Our starting design is a 125-residue nanobody that sits against a largely helical surface of a putative membrane protein from Parapedobacter. Every structure and binding outcome here is a computational prediction, with no assay behind it.

The target sequence is MKKKEKKQMKKINLLWLVMPCVLLAGACDDDDDDRVDRMQNQEFVTLAASSNRFEIEAGELAGEQGADDRVIEYGNHMVMDHGMAGTELAALATAKGWNMPNDLLEKEREMLEDLMVLEGAAFDQEFARKMVISHEEAVSLFERASGPEGVLDEELREWAAGKLPTLRAHLEDARALNAQINP

The starting nanobody is EVQLVESGGGVVQPGRSLRLSCAASGFTLSDYYIHWVRQAPGKGLEWIGNINRKGRTSYNPSLKSLVTISRDDSTNTLYLQMNSLRAEDTAIYYCARFGGGKLLRGGSDPFADYWGKGTLVTVSS

Predicted complex (target, then binder):
Amino acid sequence: MKKKEKKQMKKINLLWLVMPCVLLAGACDDDDDDRVDRMQNQEFVTLAASSNRFEIEAGELAGEQGADDRVIEYGNHMVMDHGMAGTELAALATAKGWNMPNDLLEKEREMLEDLMVLEGAAFDQEFARKMVISHEEAVSLFERASGPEGVLDEELREWAAGKLPTLRAHLEDARALNAQINP
Amino acid sequence: EVQLVESGGGVVQPGRSLRLSCAASGFTLSDYYIHWVRQAPGKGLEWIGNINRKGRTSYNPSLKSLVTISRDDSTNTLYLQMNSLRAEDTAIYYCARFGGGKLLRGGSDPFADYWGKGTLVTVSS
Repeated sequence: MKKKEKKQMKKINLLWLVMPCVLLAGACDDDDDDRVDRMQNQEFVTLAASSNRFEIEAGELAGEQGADDRVIEYGNHMVMDHGMAGTELAALATAKGWNMPNDLLEKEREMLEDLMVLEGAAFDQEFARKMVISHEEAVSLFERASGPEGVLDEELREWAAGKLPTLRAHLEDARALNAQINP
Repeated sequence: EVQLVESGGGVVQPGRSLRLSCAASGFTLSDYYIHWVRQAPGKGLEWIGNINRKGRTSYNPSLKSLVTISRDDSTNTLYLQMNSLRAEDTAIYYCARFGGGKLLRGGSDPFADYWGKGTLVTVSS
């Protein structure tokens, strides 16, 4: 903290000739922010938007291409919950000046493309598998974003933390669905 | 300009039925998933159900026996039929548009992007 150490150094017109304290300030401070694992606000927004978009689009596919009522109902539940979450995230991004990409990242795009070519029982089986995968990834992402090495913006961190109970419930339900569809 | 306008709310007695309307302008309802959502006083939002682009409906299991969603494409209007109304059905009812018609390969965000102002339903003796 600049202010703390400053108390010794600031009136230091007289001390211009003092030996440069060991980078006490600039270089050390920036380098000492090497919490290299800290998730950036924009990084989380980009990843969360792609995750939410996938869940919504896959859920809509389930309503159109699924056969098992449990798959169709799970899919419609995803459309609702992730649709609301996406609206909330977009509002935060607008208020904070973050970029909210409207594309799927490559992994989510590939998963969606795999589903698009399937119908009926084959769709149901792959949908259930992908719902487990995507929600495991989403829970991990939101845990990281809201954790000690997470995003610095308080509203974004709180938003991420607030979504975790729902995401964990979605994951538990996805695992149950997958056990039923892919015994 | 995209607009959703709910109507048909009012005061009704318990056990009665009520039909709500959602008139859409600026877009075609059948290009989107459209949802009915409600908010009781002091509560969070509760999903009632939706209708997808192909006209298939899905409902909140706790409300499924009480509600029916339909769409009239010729008037671009969505309906919510509610039966056997109870005091706990008192809420503001909204219709909401989710995601664009290019859902699966980039383009419009599939998030809920337009809401009506809502219509109040009060169920009281």

Numbering runs sequentially along each chain, without an antibody scheme, and residues are the nanobody's unless marked as the target's. His35, Val37, Leu45, Trp47, Phe98 and Trp115 gather around target Met80 and Met84. In CDR2, Asn50 hydrogen-bonds to target Asn76, and Arg53 pairs with target Glu64. In CDR3, Leu104 rests against target Glu57, Leu61, Leu112 and Met116. Each mutant is made from, and compared with, the best design so far, which we call the template.

What is the expected binding outcome of histidine 35 to leucine with arginine 105 to isoleucine? Probably diminished binding. In the template, His35 lies against target Met80 and Arg105 against target Met116. Hydrophobic replacements sound reasonable beside methionines, but the mutant cannot be placed reliably, so contacts do not explain the decline.

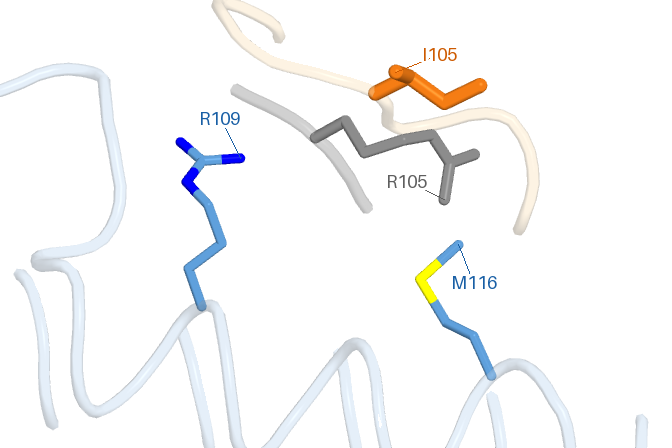
Arginine 105 to isoleucine near target Arg109 and Met116, with the old side chain gray, the new one orange and target residues blue. Throughout, dashed lines are the polar contacts of just the one model drawn; the description keeps to bonds found in a majority of the models.

In the computational model, does asparagine 50 to leucine with phenylalanine 98 to valine tighten or loosen the complex? It loosens it. Leucine cannot reproduce the hydrogen bond to target Asn76, and valine offers less surface than the ring covering target Val79, Met80, Gly83 and Met84. Either loss could matter, though no dependable pose emerges.

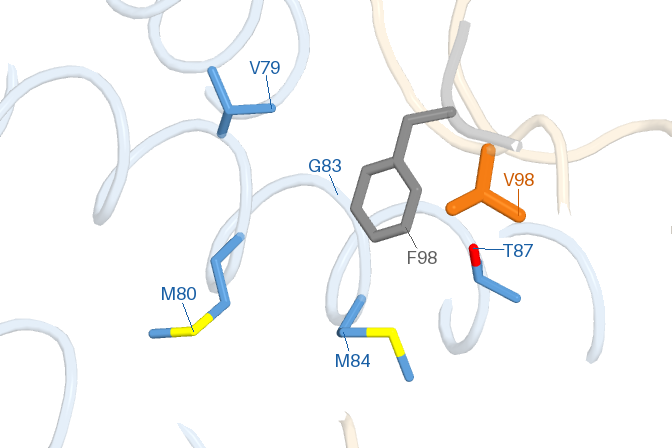
Phenylalanine 98 to valine near target Val79, Met80, Gly83 and Met84.

Is predicted binding increased, decreased or unchanged by tyrosine 33 to lysine with arginine 56 to isoleucine? Decreased. Tyr33 and Arg56 hydrogen-bond to the target backbone at Glu60 and Gly63, respectively. The mutant's placement is uncertain, but it may lose both anchors.

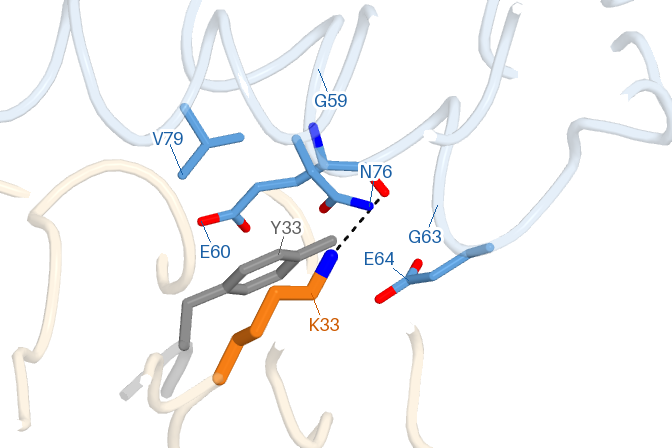
Tyrosine 33 to lysine near target Glu60, Gly63 and Glu64.

What do lysine 54 to tyrosine, leucine 103 to tyrosine and aspartate 109 to glutamine do to the predicted strength of the complex? They weaken it. Lys54 and Leu103 only graze the target, whereas Asp109 forms a salt bridge with target Arg53. Removing that charge is a plausible cost, with no trustworthy pose to confirm it.

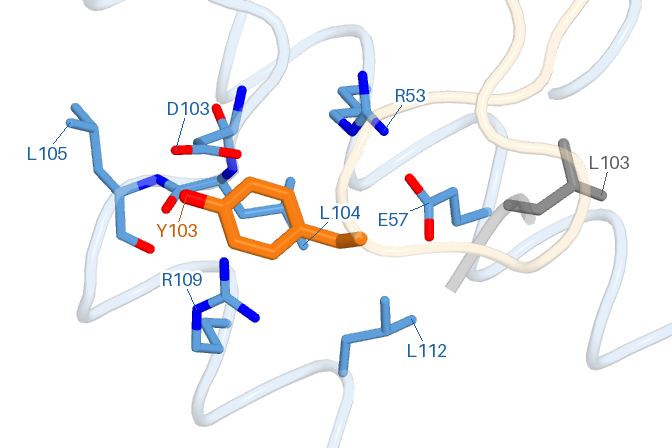
Leucine 103 to tyrosine, laid onto the template's pose, near target Arg53 and Glu57.

How would you characterise the impact of tyrosine 33 to phenylalanine and arginine 53 to isoleucine on the bound state? It is predicted to be destabilised. Phenylalanine lacks the hydroxyl for bonding to the backbone of target Glu60, and isoleucine cannot pair with target Glu64. These polar contacts may matter, although the new geometry is unresolved.

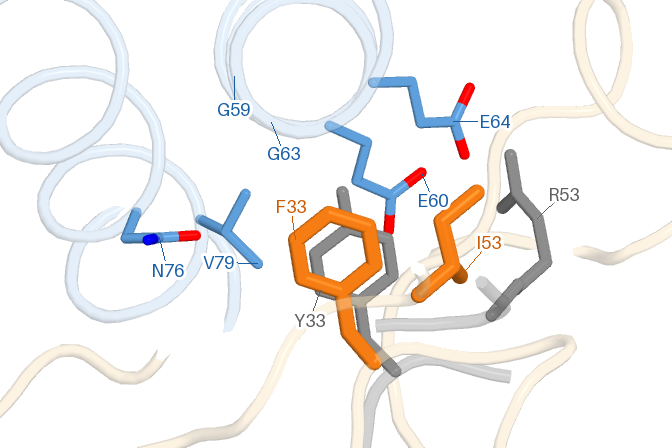
Tyrosine 33 to phenylalanine and arginine 53 to isoleucine near target Glu60 and Glu64.

What should we expect from asparagine 50 to aspartate with phenylalanine 98 to leucine? Probably diminished binding, so the starting design remains the template. Aspartate puts a charge where a neutral amide meets target Asn76, and leucine replaces the broad ring beside the target methionines. Without a reliable pose, both remain suspects.

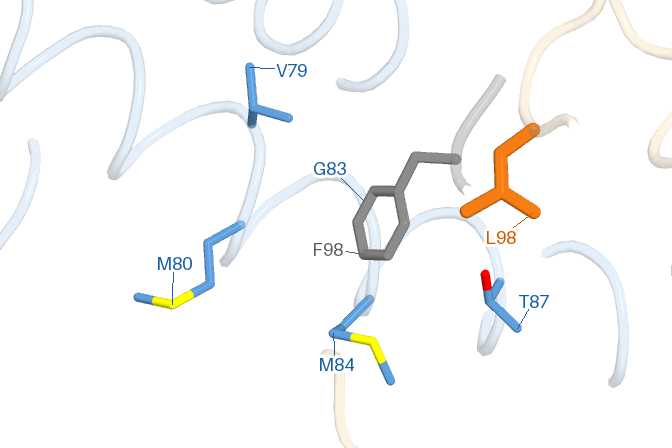
Phenylalanine 98 to leucine near target Val79, Met80 and Met84.

Does lysine 102 to tyrosine with leucine 104 to arginine tighten or loosen the modelled complex? It tightens it, and this mutant becomes the template. Lys102 has no steady partner, but Tyr102 lies against target Glu57, Asp103 and Leu104, hydrogen-bonding to the aspartate and, through its backbone, to the glutamate. Arg104 trades leucine's packing for a salt bridge to target Glu64 and a hydrogen bond to target Gln65. The nanobody shifts, bringing Leu103 onto target Glu113 and Met116. Either mutation, or both, could supply the gain.

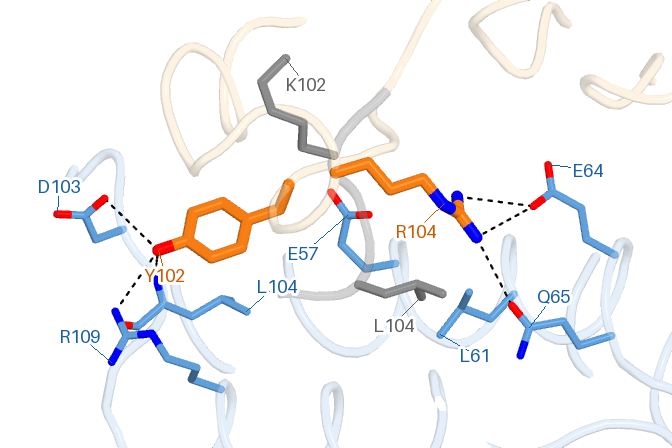
Leucine 104 to arginine and lysine 102 to tyrosine near target Glu57, Glu64 and Asp103, with the old binder laid onto the new pose.

Taking glycine 107 to serine, proline 110 to asparagine and aspartate 113 to asparagine together, is predicted binding increased, decreased or unchanged? Increased, and all three enter the template. Ser107 only brushes target Asn102, while Asn110 replaces proline's packing there with a hydrogen bond to the target backbone. Where Asp113 makes glancing contact, Asn113 hydrogen-bonds to target Arg53 and the backbone of target Gly83, perhaps because an amide can both accept and donate. The pose shifts again, and Tyr102 loses its bond to target Asp103.

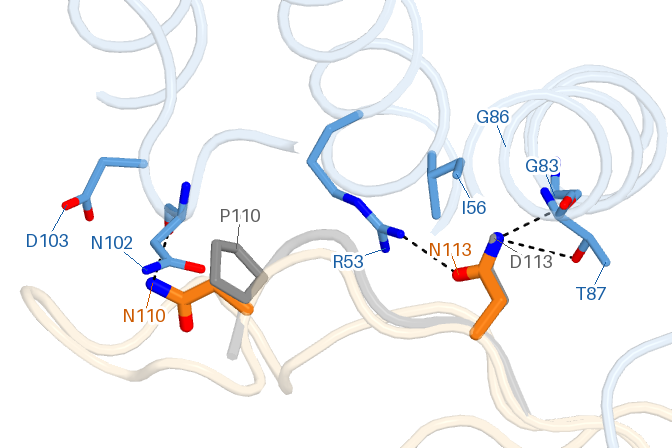
Aspartate 113 to asparagine and proline 110 to asparagine near target Arg53, Gly83 and Asn102, with the old binder laid onto the new pose.

What do arginine 104 to leucine and asparagine 110 to proline do to the computed strength of the complex? They strengthen it, so both reversions are kept. By now Arg104 merely grazes target Asp103, and leucine finds no lasting partner. Proline gives up the bond to target Asn102. These local contacts do not explain the gain, which may come from a shift that settles Tyr102 on target Glu57 and Leu103 on target Leu61.

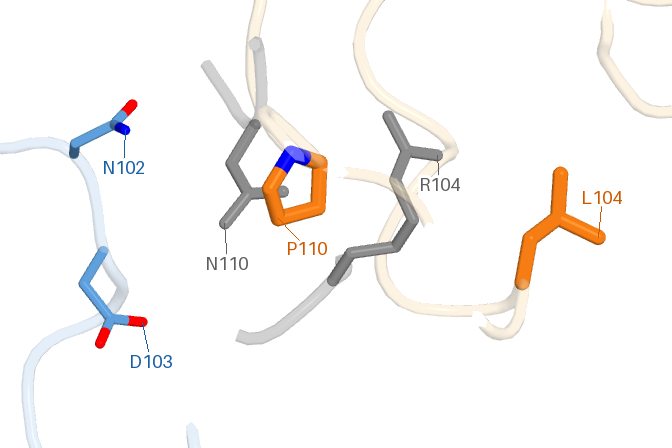
Asparagine 110 to proline and arginine 104 to leucine near target Asn102 and Asp103.

How do phenylalanine 98 to glycine, glycine 100 to histidine and serine 108 to arginine affect the modelled bound state? It is greatly destabilised. Position 98 stops touching target Gly83, position 100 loses its backbone hydrogen bond to target Glu57, and Arg108 makes only faint contacts. As the nanobody moves, Asn50 also lets go of target Asn76, so several losses probably add up.

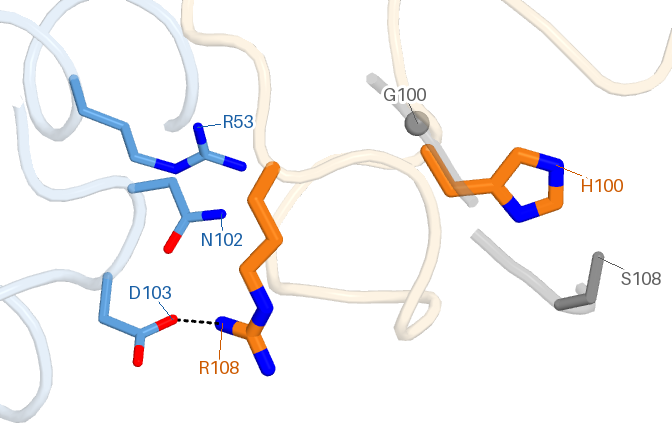
Serine 108 to arginine and glycine 100 to histidine near target Arg53 and Asn102, with the old binder laid onto the new pose.

What is the expected outcome of glycine 100 to alanine, glycine 101 to aspartate and tyrosine 102 to asparagine? Probably much diminished binding. In the template, Tyr102 nestles among target Glu57, Leu112, Glu113 and Met116 and hydrogen-bonds to target Arg109 and Glu113. No convincing pose emerges, but asparagine seems too small for that role, and Asp101 might repel target Glu57.

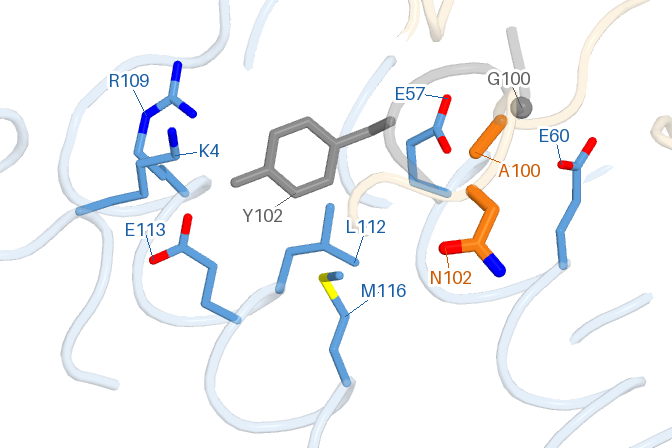
Tyrosine 102 to asparagine and glycine 100 to alanine, laid onto the template's pose, near target Glu57, Arg109 and Glu113.

In the model, does tyrosine 102 to isoleucine with aspartate 109 to glutamate tighten or loosen the complex? It loosens it. Either acid at 109 only skims target Asn102, whereas Ile102 trades tyrosine's whole network for a light touch on target Glu57. That suggests hydrophobicity alone is insufficient at 102, although the mutation is not tested separately.

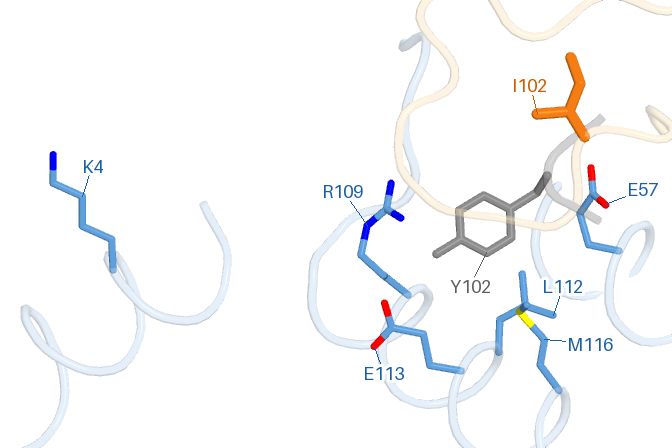
Tyrosine 102 to isoleucine near target Glu57, Arg109, Glu113 and Met116.

How would you classify predicted binding after arginine 53 to histidine with glycine 100 to tyrosine? Sharply decreased. His53 scarcely reaches target Glu64, on which the arginine rests. Tyr100 lies against target Arg53, Ile56, Glu57 and Glu60, and its backbone bond moves from target Glu57 to Glu60. Yet the nanobody adopts a different pose, so accommodating the ring may cost a better overall fit.

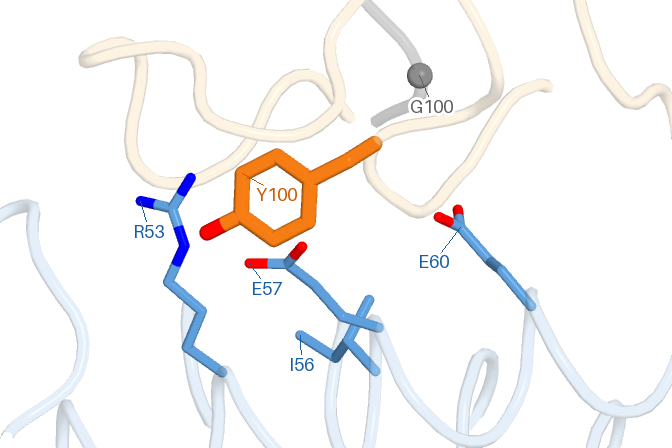
Glycine 100 to tyrosine near target Arg53, Ile56, Glu57 and Glu60, with the old binder laid onto the new pose.

What do serine 58 to asparagine, proline 110 to glycine and asparagine 113 to serine do to the predicted strength of the complex? They weaken it. Asn58 makes fuller contact with target Asn76, while positions 110 and 113 touch lightly before and after. The cost may lie elsewhere, since the shifted Tyr102 loses its bond to target Glu113 and its contact with target Met116.

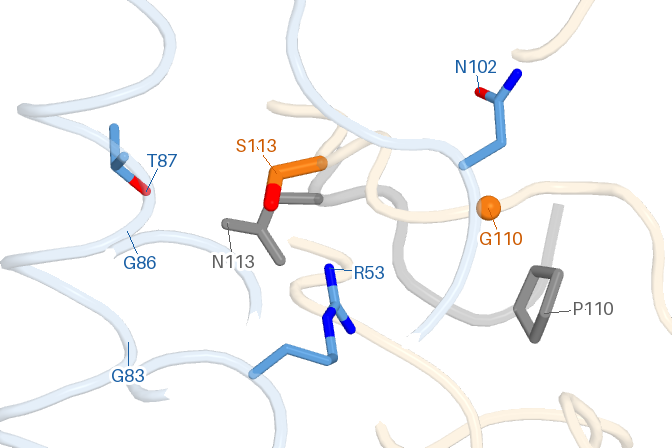
Asparagine 113 to serine and proline 110 to glycine near target Arg53, Gly83 and Asn102.

How would you characterise the bound state after lysine 54 to asparagine with glycine 100 to lysine? It is predicted to be greatly destabilised. Asn54 loses lysine's hydrogen bond to the backbone of target Glu64. Lys100 keeps the backbone bond to target Glu57, adding a hydrogen bond to target Asn102 and a salt bridge to target Asp103. The contacts hardly explain so large a decline, though losing glycine's backbone freedom may contribute.

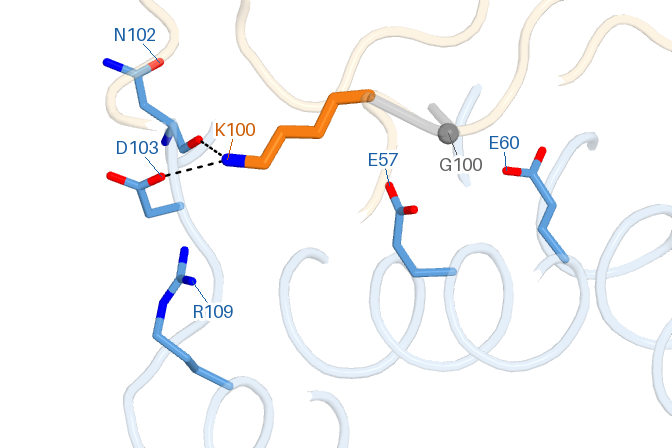
Glycine 100 to lysine near target Glu57, Asn102 and Asp103.

The best design is therefore the template carrying lysine 102 to tyrosine, glycine 107 to serine and aspartate 113 to asparagine, with Leu104 and Pro110 restored. It is predicted to bind far better than the start, and its interface is modelled with moderate confidence.

Its sequence is EVQLVESGGGVVQPGRSLRLSCAASGFTLSDYYIHWVRQAPGKGLEWIGNINRKGRTSYNPSLKSLVTISRDDSTNTLYLQMNSLRAEDTAIYYCARFGGGYLLRGSSDPFANYWGKGTLVTVSS

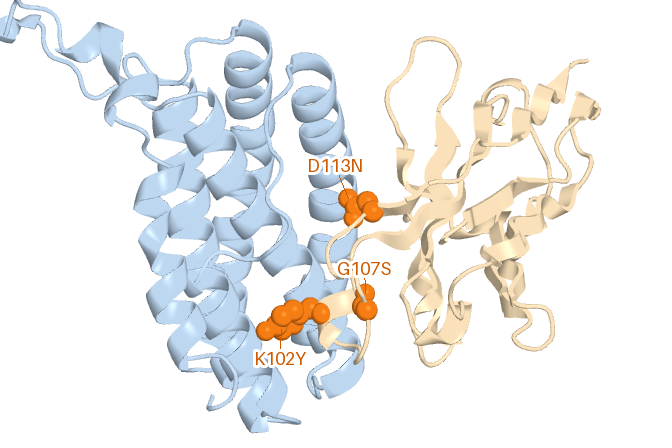
The whole final complex, with the target pale blue, the binder pale orange and side chains that differ from the start as orange spheres.

So what does this target want from a binder? The predictions favor tyrosine at 102, offering a ring to target Leu112 and Met116 and hydrogen bonds to target Arg109 and Glu113, beside a hydrophobic Leu103 on target Leu61 and Met116. They favor glycine at 100, its backbone bonded to target Glu57, and aromatic rings at 98 and 111. Val37, Leu45 and Trp47 give the target methionines a nonpolar cover, while Tyr33, Asn50, Lys54 and Trp115 supply hydrogen bonds to target Glu60, Asn76, Glu64 and Thr87, respectively.

Because the mutations come in groups, advice on any single position is an inference. Still, the predictions argue against shrinking Phe98, replacing Tyr102, giving position 100 a side chain or stripping the polar anchors from CDR1 and CDR2, even when a replacement makes new contacts of its own.